Researcher: A tryptophan sits beside a patch of nonpolar side chains on this target, a eukaryotic peptidyl-prolyl cis-trans isomerase. The design facing it is a helical minibinder of 81 residues.

Target: MVNLTVFFDIAVDGEPLGRVSFELFADKAPKTENFHALSTGEKGFGYKGSCFHRIIPGFMCQGGDFTRHNGTGGKSIYGEKFDDENFILKHTGPGILSMANFFICTVKTEWLDGKHVVFGKVKEGVSIVEAMECFGSRNGRTSKKITIADCGQL

Starting binder: QNKLERAFDAASALLQLNDVAKDSGLPIVEDTQKVMREVSNRFDALPDDASDEEYAAIQVEVFMKYLPDVSREKIEAVVAQ

Backbone model:
Amino acid sequence: MVNLTVFFDIAVDGEPLGRVSFELFADKAPKTENFHALSTGEKGFGYKGSCFHRIIPGFMCQGGDFTRHNGTGGKSIYGEKFDDENFILKHTGPGILSMANFFICTVKTEWLDGKHVVFGKVKEGVSIVEAMECFGSRNGRTSKKITIADCGQL
Amino acid sequence: QNKLERAFDAASALLQLNDVAKDSGLPIVEDTQKVMREVSNRFDALPDDASDEEYAAIQVEVFMKYLPDVSREKIEAVVAQ
Repeated sequence: MVNLTVFFDIAVDGEPLGRVSFELFADKAPKTENFHALSTGEKGFGYKGSCFHRIIPGFMCQGGDFTRHNGTGGKSIYGEKFDDENFILKHTGPGILSMANFFICTVKTEWLDGKHVVFGKVKEGVSIVEAMECFGSRNGRTSKKITIADCGQL
Repeated sequence: QNKLERAFDAASALLQLNDVAKDSGLPIVEDTQKVMREVSNRFDALPDDASDEEYAAIQVEVFMKYLPDVSREKIEAVVAQ
């Protein structure tokens, strides 16, 4: 059984910064499958070329909004939001419709435990994530455009 | 209402208020996880249809408790943005 490992090649205003790799906690949650498929681009869309729209030093880096680029967009591999919402009177997509966005914690965030699914962790490139924090701010706006120049499966 | 996004906004507000306190020579919150645990637990106790004002009130109340030397007006301003 092969562990799922994906990578992000990070750029700062188009200049290569380095690679972050993630070990995905395989085969369990829809969020793991979604993150993997959006990283490989196998559905014809995904994270390649998208940005980290919110970086809060001492807290986390947030990305994954490849449709609106500001945290209000993205989509999942499980279908269009609008189609599912047309058949469902209430929000019912536990884990499937919650978010196409993801975040990388840069500190211990025990106050999130049990409230959100943890589906992976940084395997290599913690120093690259730390360098990304230098371009964040307390309100989350970035001072340079931090992008996923390339991504995929290792 | 996405409670995760509200928690992220609250964490942002706490860190901004720490910067305000530090710039003014006032005590800061060192154990931000403790404060965020209290905020997050209070958010979870709110009903699913709670208003923006109810979330803001929790933040102001908790931040006033842990940053008593920062004015209420400043705390409200940071929370409201």

Modeller: Every structure and effect here comes from a computed assessment of the interface, not from measurement.

Researcher: The starting binder is our baseline. Is N2W/L15Q deleterious to binding?

Modeller: Yes, it is predicted to be. In the binder's first helix, position 2 makes no lasting contact either way. L15 rests against target R138, and glutamine keeps that contact and adds a hydrogen bond, while binder S40 loses its hydrogen bond to target K115. Neither substitution can be blamed individually.

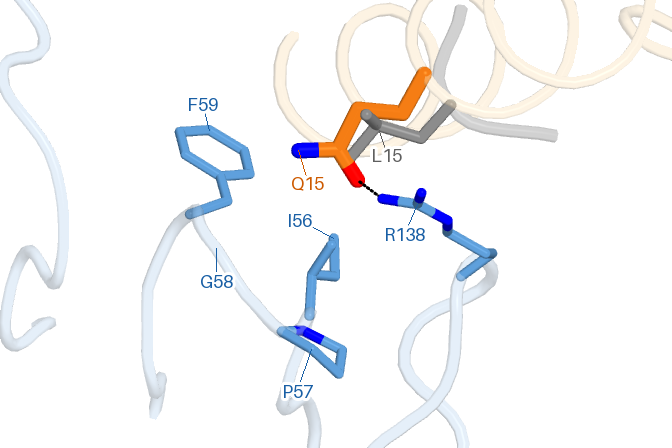
L15Q near target F59 and R138, with the old side chain gray, the new one orange and target residues blue. These views use one predicted model apiece and draw its polar contacts as dashes; the text counts only contacts that most of the models share.

Researcher: How would N2Q/L4I change the interaction?

Modeller: It likely wouldn't change the predicted binding. Binder position 2 still has no stable partner, and isoleucine meets target H116 as leucine does, so the baseline stays.

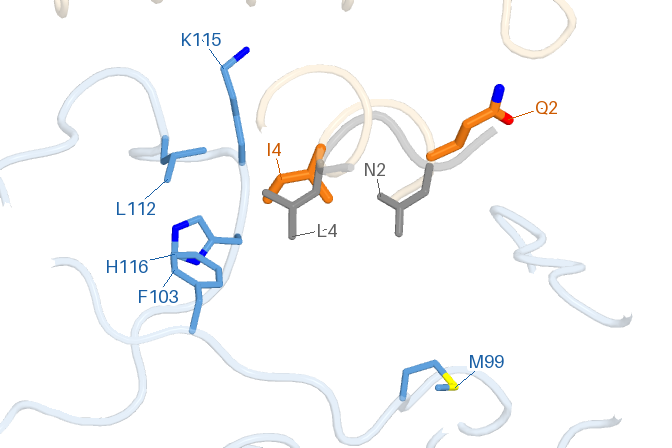
L4I and N2Q, with target F103, L112 and H116.

Researcher: Suppose someone swaps in L4I/A11N. Is that an upgrade?

Modeller: No, the prediction is more of a wash. Binder I4 again touches target H116. In the first helix, A11 lies against target F59, and asparagine also reaches the target's tryptophan, W111. A polar amide may gain little between aromatic rings.

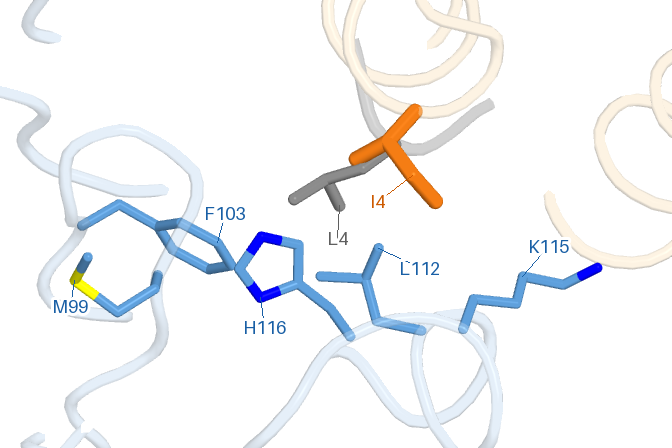
L4I beside target L112 and H116.

Researcher: Verdict on L4I/Q33D?

Modeller: Neutral, as modelled. Binder I4 shifts to target L112. In the second helix, Q33 hydrogen bonds to the backbone of target E110, and aspartate adds the backbone of W111. It also brings a negative charge close to E110, which may cancel the benefit.

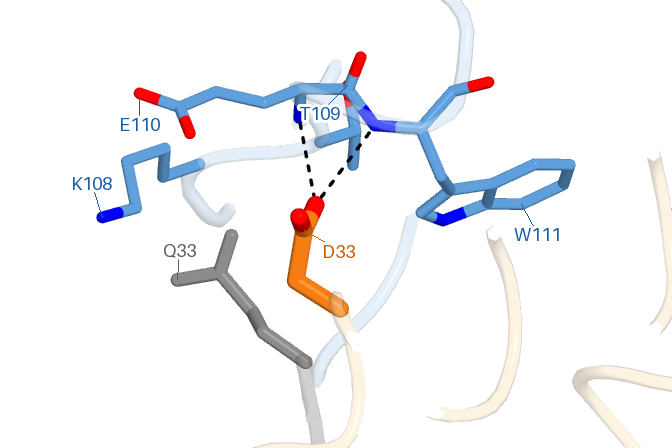
Q33D beside target K108, E110 and W111.

Researcher: Describe the change in predicted affinity from A11M/S40D.

Modeller: Predicted affinity rises, and this candidate becomes the baseline. Methionine offers target F59 a longer nonpolar side chain. In the second helix, D40 replaces serine's hydrogen bond to target K115 with a salt bridge and lies against both K115 and W111. Either substitution could account for the gain.

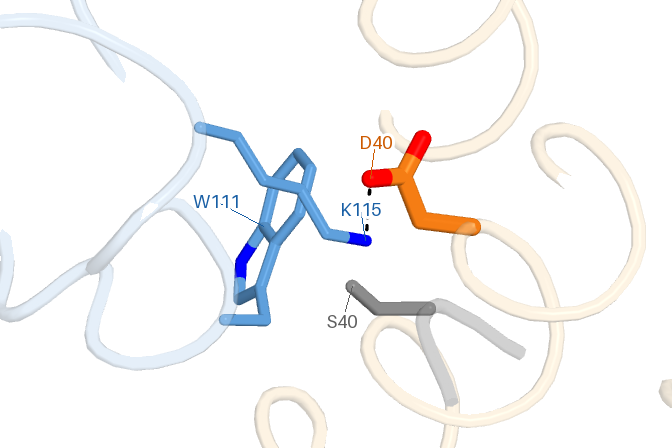
S40D with target W111 and K115.

Researcher: Does A7V/S12E harm binding?

Modeller: Yes, predicted binding suffers. Binder position 7 touches target W111 either way. S12 hydrogen bonds to the backbone of target R138, whereas glutamate pairs with target R54 and presses against I56, R138, N139 and G140. Binder Q33 also moves its hydrogen bond from the target's E110 backbone to W111. Crowding by either larger residue may outweigh the new salt bridge.

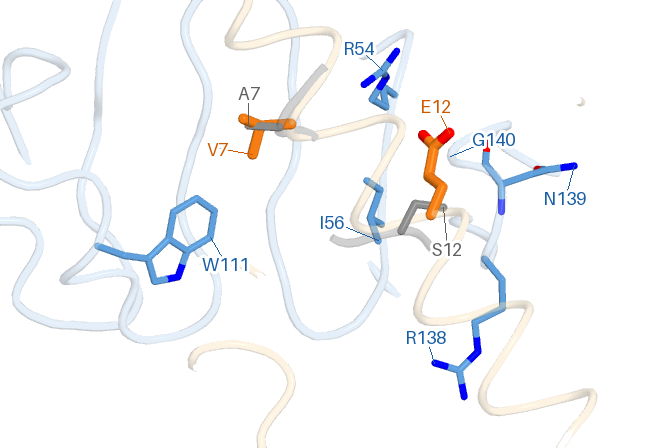
S12E and A7V, with target R54, I56, W111 and R138.

Researcher: What would Q33W/D40G do to the interaction?

Modeller: It is expected to weaken it. Binder W33 still touches target E110 but gives up the backbone hydrogen bond and the contacts with K108 and W111. Glycine forfeits the salt bridge to target K115, and binder R37 loses its own to E110. These combined losses plausibly loosen the second helix's hold.

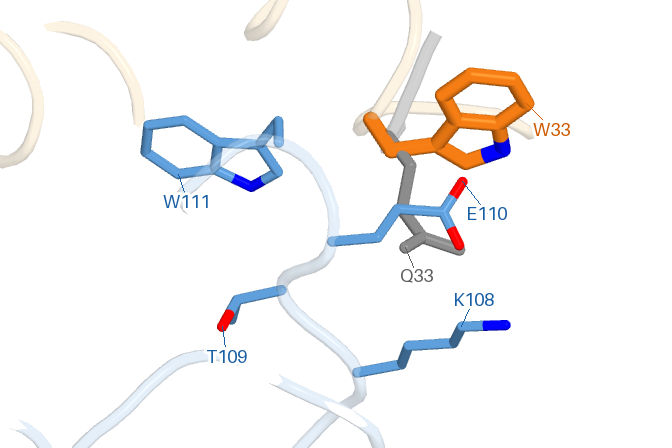
Q33W beside target K108, E110 and W111.

Researcher: Would swapping in R37W be an upgrade?

Modeller: No, it is predicted to come out about even. The binder trades a salt bridge with target E110 for contact with W111, suggesting that this charge pair is replaceable.

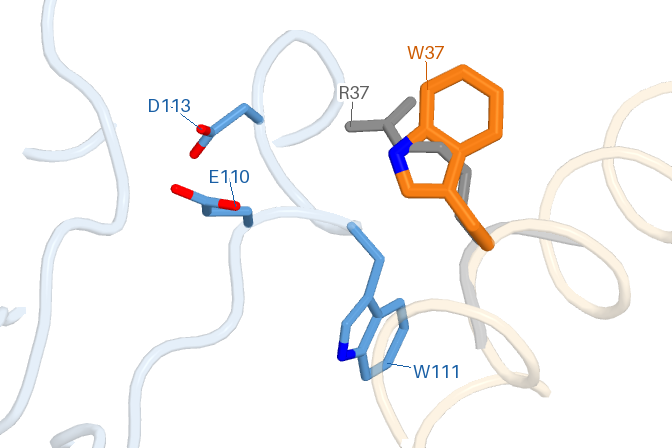
R37W near target E110, W111 and D113.

Researcher: Verdict on D19T?

Modeller: Strongly detrimental in the prediction. D19, in the binder's first helix, forms a salt bridge with target R138. Uncharged threonine holds no consistent contact, and binder L15 loses R138 too. The aspartate may keep that arginine where the leucine can meet it.

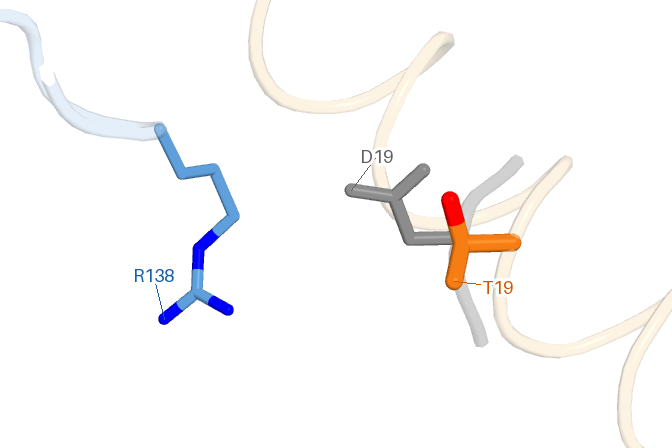
D19T with target R138.

Researcher: What happens to predicted affinity with L4A/D44E?

Modeller: Predicted affinity falls. Binder A4 keeps target H116 but no longer reaches A100, and binder E5 and F8 both lose target Q62. In the second helix, E44 preserves the salt bridge to target K115. The smaller side chain at position 4 seems the likelier cause.

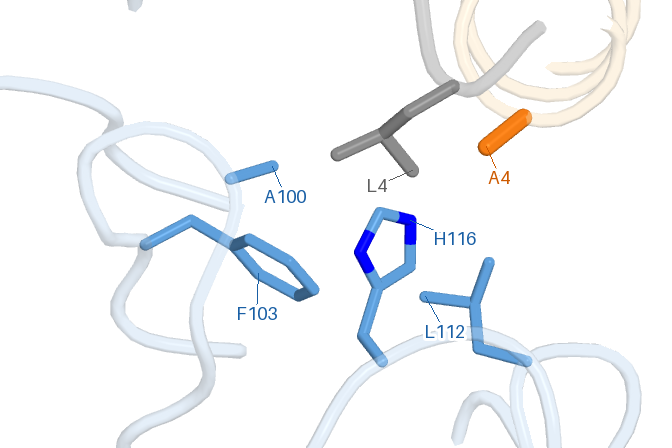
L4A among target A100, F103, L112 and H116.

Researcher: Is D44E alone deleterious?

Modeller: No, it is computed to be neutral, although here glutamate touches target K115 without a salt bridge. That points further toward L4A in the previous candidate.

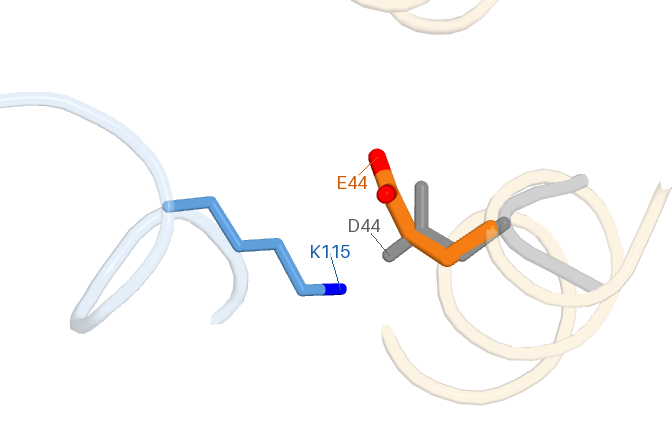
D44E with target K115.

Researcher: How would M11W/R37Y change the interaction?

Modeller: It would greatly weaken the modelled binding. Binder W11 spans target F59 and W111, while Y37 exchanges the salt bridge with target E110 for a backbone hydrogen bond and contact with E110 and W111. Binder Q33 stops resting against target K108 and W111. Two added rings may crowd this area, but the contacts don't explain so large a drop.

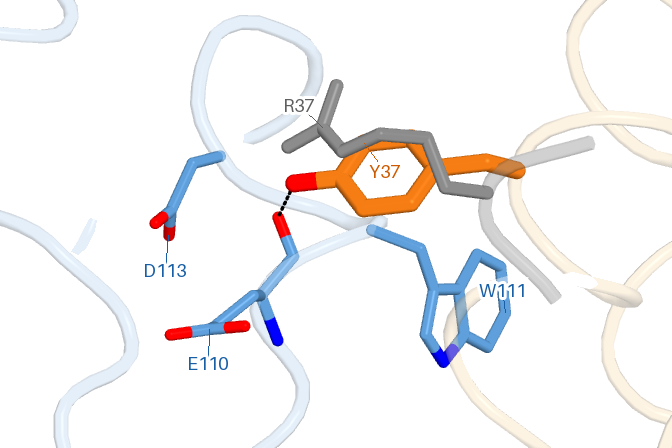
R37Y near target E110, W111 and D113.

Researcher: Suppose F8N/S12E goes in. An upgrade?

Modeller: No, a large predicted downgrade. Binder F8 normally nestles among target R54, F59, M60, Q62 and F103, while S12 bonds to the target's R138 backbone. This candidate cannot be placed reliably, so its contacts are unknown. Losing the ring from a largely nonpolar pocket is a likely cause, though S12E may contribute.

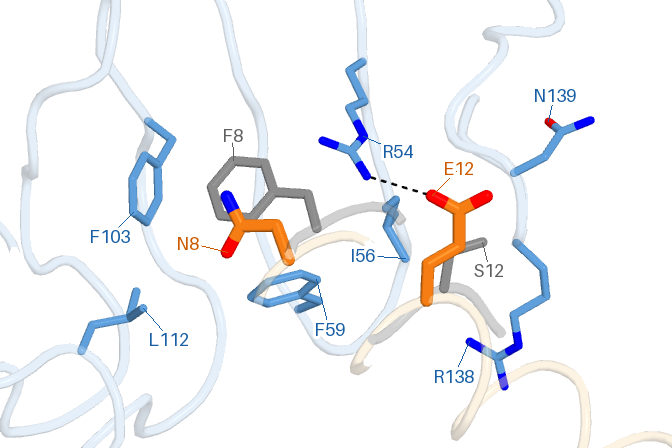
F8N and S12E, with target R54, F59, F103 and R138.

Researcher: Verdict on Q33N?

Modeller: Beneficial, by prediction, and it joins the baseline. Glutamine hydrogen bonds to the backbone of target E110 alone, while the shorter asparagine engages the backbones of K108, E110 and W111. It seems to fit this stretch without the charge repulsion that aspartate brings.

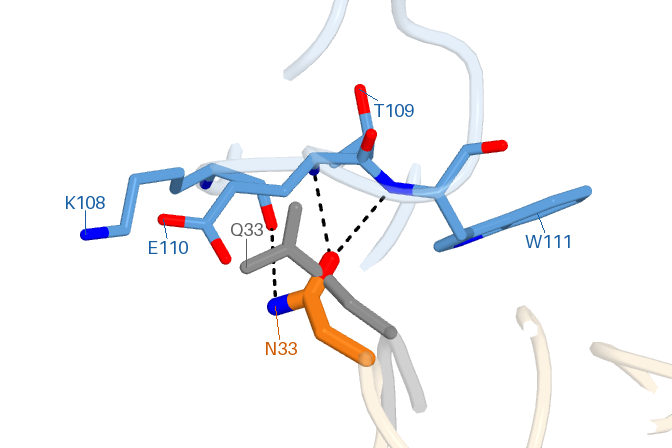
Q33N beside target K108, E110 and W111.

Researcher: Describe the effect of E5D/S12G on predicted affinity.

Modeller: Predicted affinity rises, and both substitutions enter the baseline. Binder D5 keeps the salt bridge to target R54 and now lies against it, as does binder F8, though the hydrogen bond to target Q62 goes. G12 gives up serine's hydrogen bond and only grazes target I56 and R138. Smaller residues may let the first helix settle better, but their contributions can't be separated.

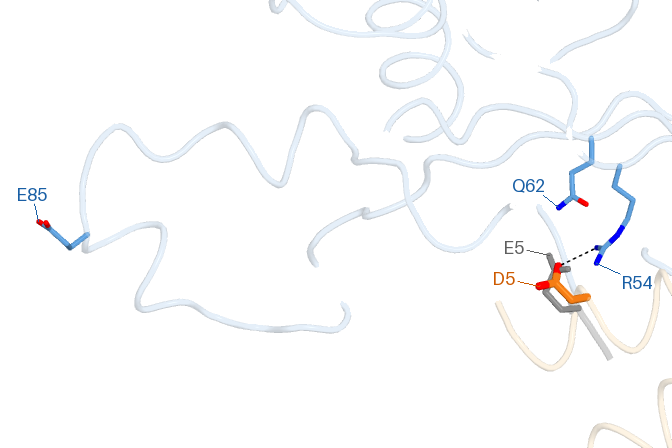
E5D near target R54 and Q62.

Researcher: Is D5N/N41D deleterious?

Modeller: No, it is predicted to be neutral. Binder N5 replaces the salt bridge with hydrogen bonds to target R54 and Q62. In the second helix, position 41 goes from a hydrogen bond to a salt bridge with target K115. The trades may offset each other, or both may be minor.

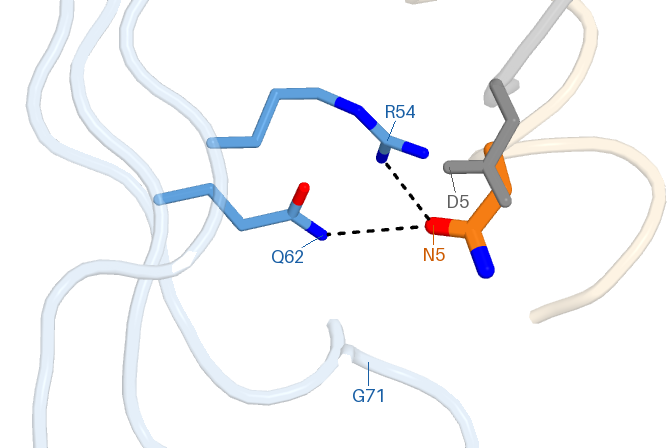
D5N near target R54, Q62 and G71.

Researcher: How would R37K/E73A change the interaction?

Modeller: Predicted binding likely wouldn't change. In this baseline, binder R37 leans on target W111. Lysine keeps that contact and adds a salt bridge to target E110, but binder N41 loses its hydrogen bond to target K115. Position 73, in the binder's fourth helix, has no regular contact either way.

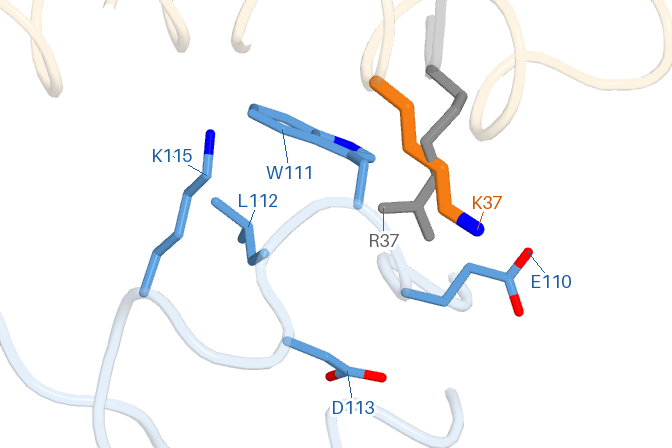
R37K near target E110, W111 and K115.

Researcher: Which design comes out best overall?

Modeller: The one carrying E5D/A11M/S12G/Q33N/S40D. It is predicted to bind far better than the start, with a confidently modelled interface.

Final binder: QNKLDRAFDAMGALLQLNDVAKDSGLPIVEDTNKVMREVDNRFDALPDDASDEEYAAIQVEVFMKYLPDVSREKIEAVVAQ

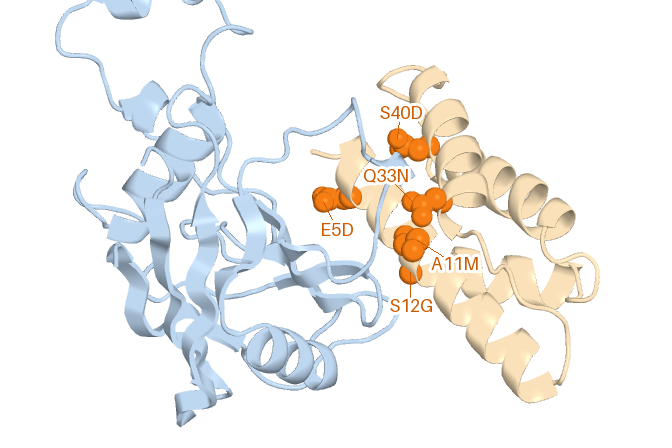
The whole final complex, with the target pale blue, the binder pale orange and side chains that differ from the start as orange spheres.

Researcher: So what does this target want from a binder?

Modeller: On the binder's first helix, the predictions favor an aromatic F8 in the pocket around target F59, M60 and F103, flanked by leucine or isoleucine at position 4 and methionine at 11. Acidic side chains meet the target's arginines: binder D5 and D9 pair with R54, and binder D19, the clearest individual requirement, pairs with R138. Position 12 appears best kept small.

On the second helix, they favor a short neutral amide at 33 for the backbone of target K108, E110 and W111, and acids at 40 and 44 around target K115. Binder M36 and R37 join A7 and M11 around target W111, though position 37 tolerates lysine or tryptophan.

They argue against removing the acid at 19. With less certainty, because those substitutions come in pairs, they also disfavor shrinking 4, making 8 polar, placing glutamate at 12, stripping 40 of its side chain, or putting tryptophan at 11 or 33. An added contact or salt bridge does not by itself mean better predicted binding.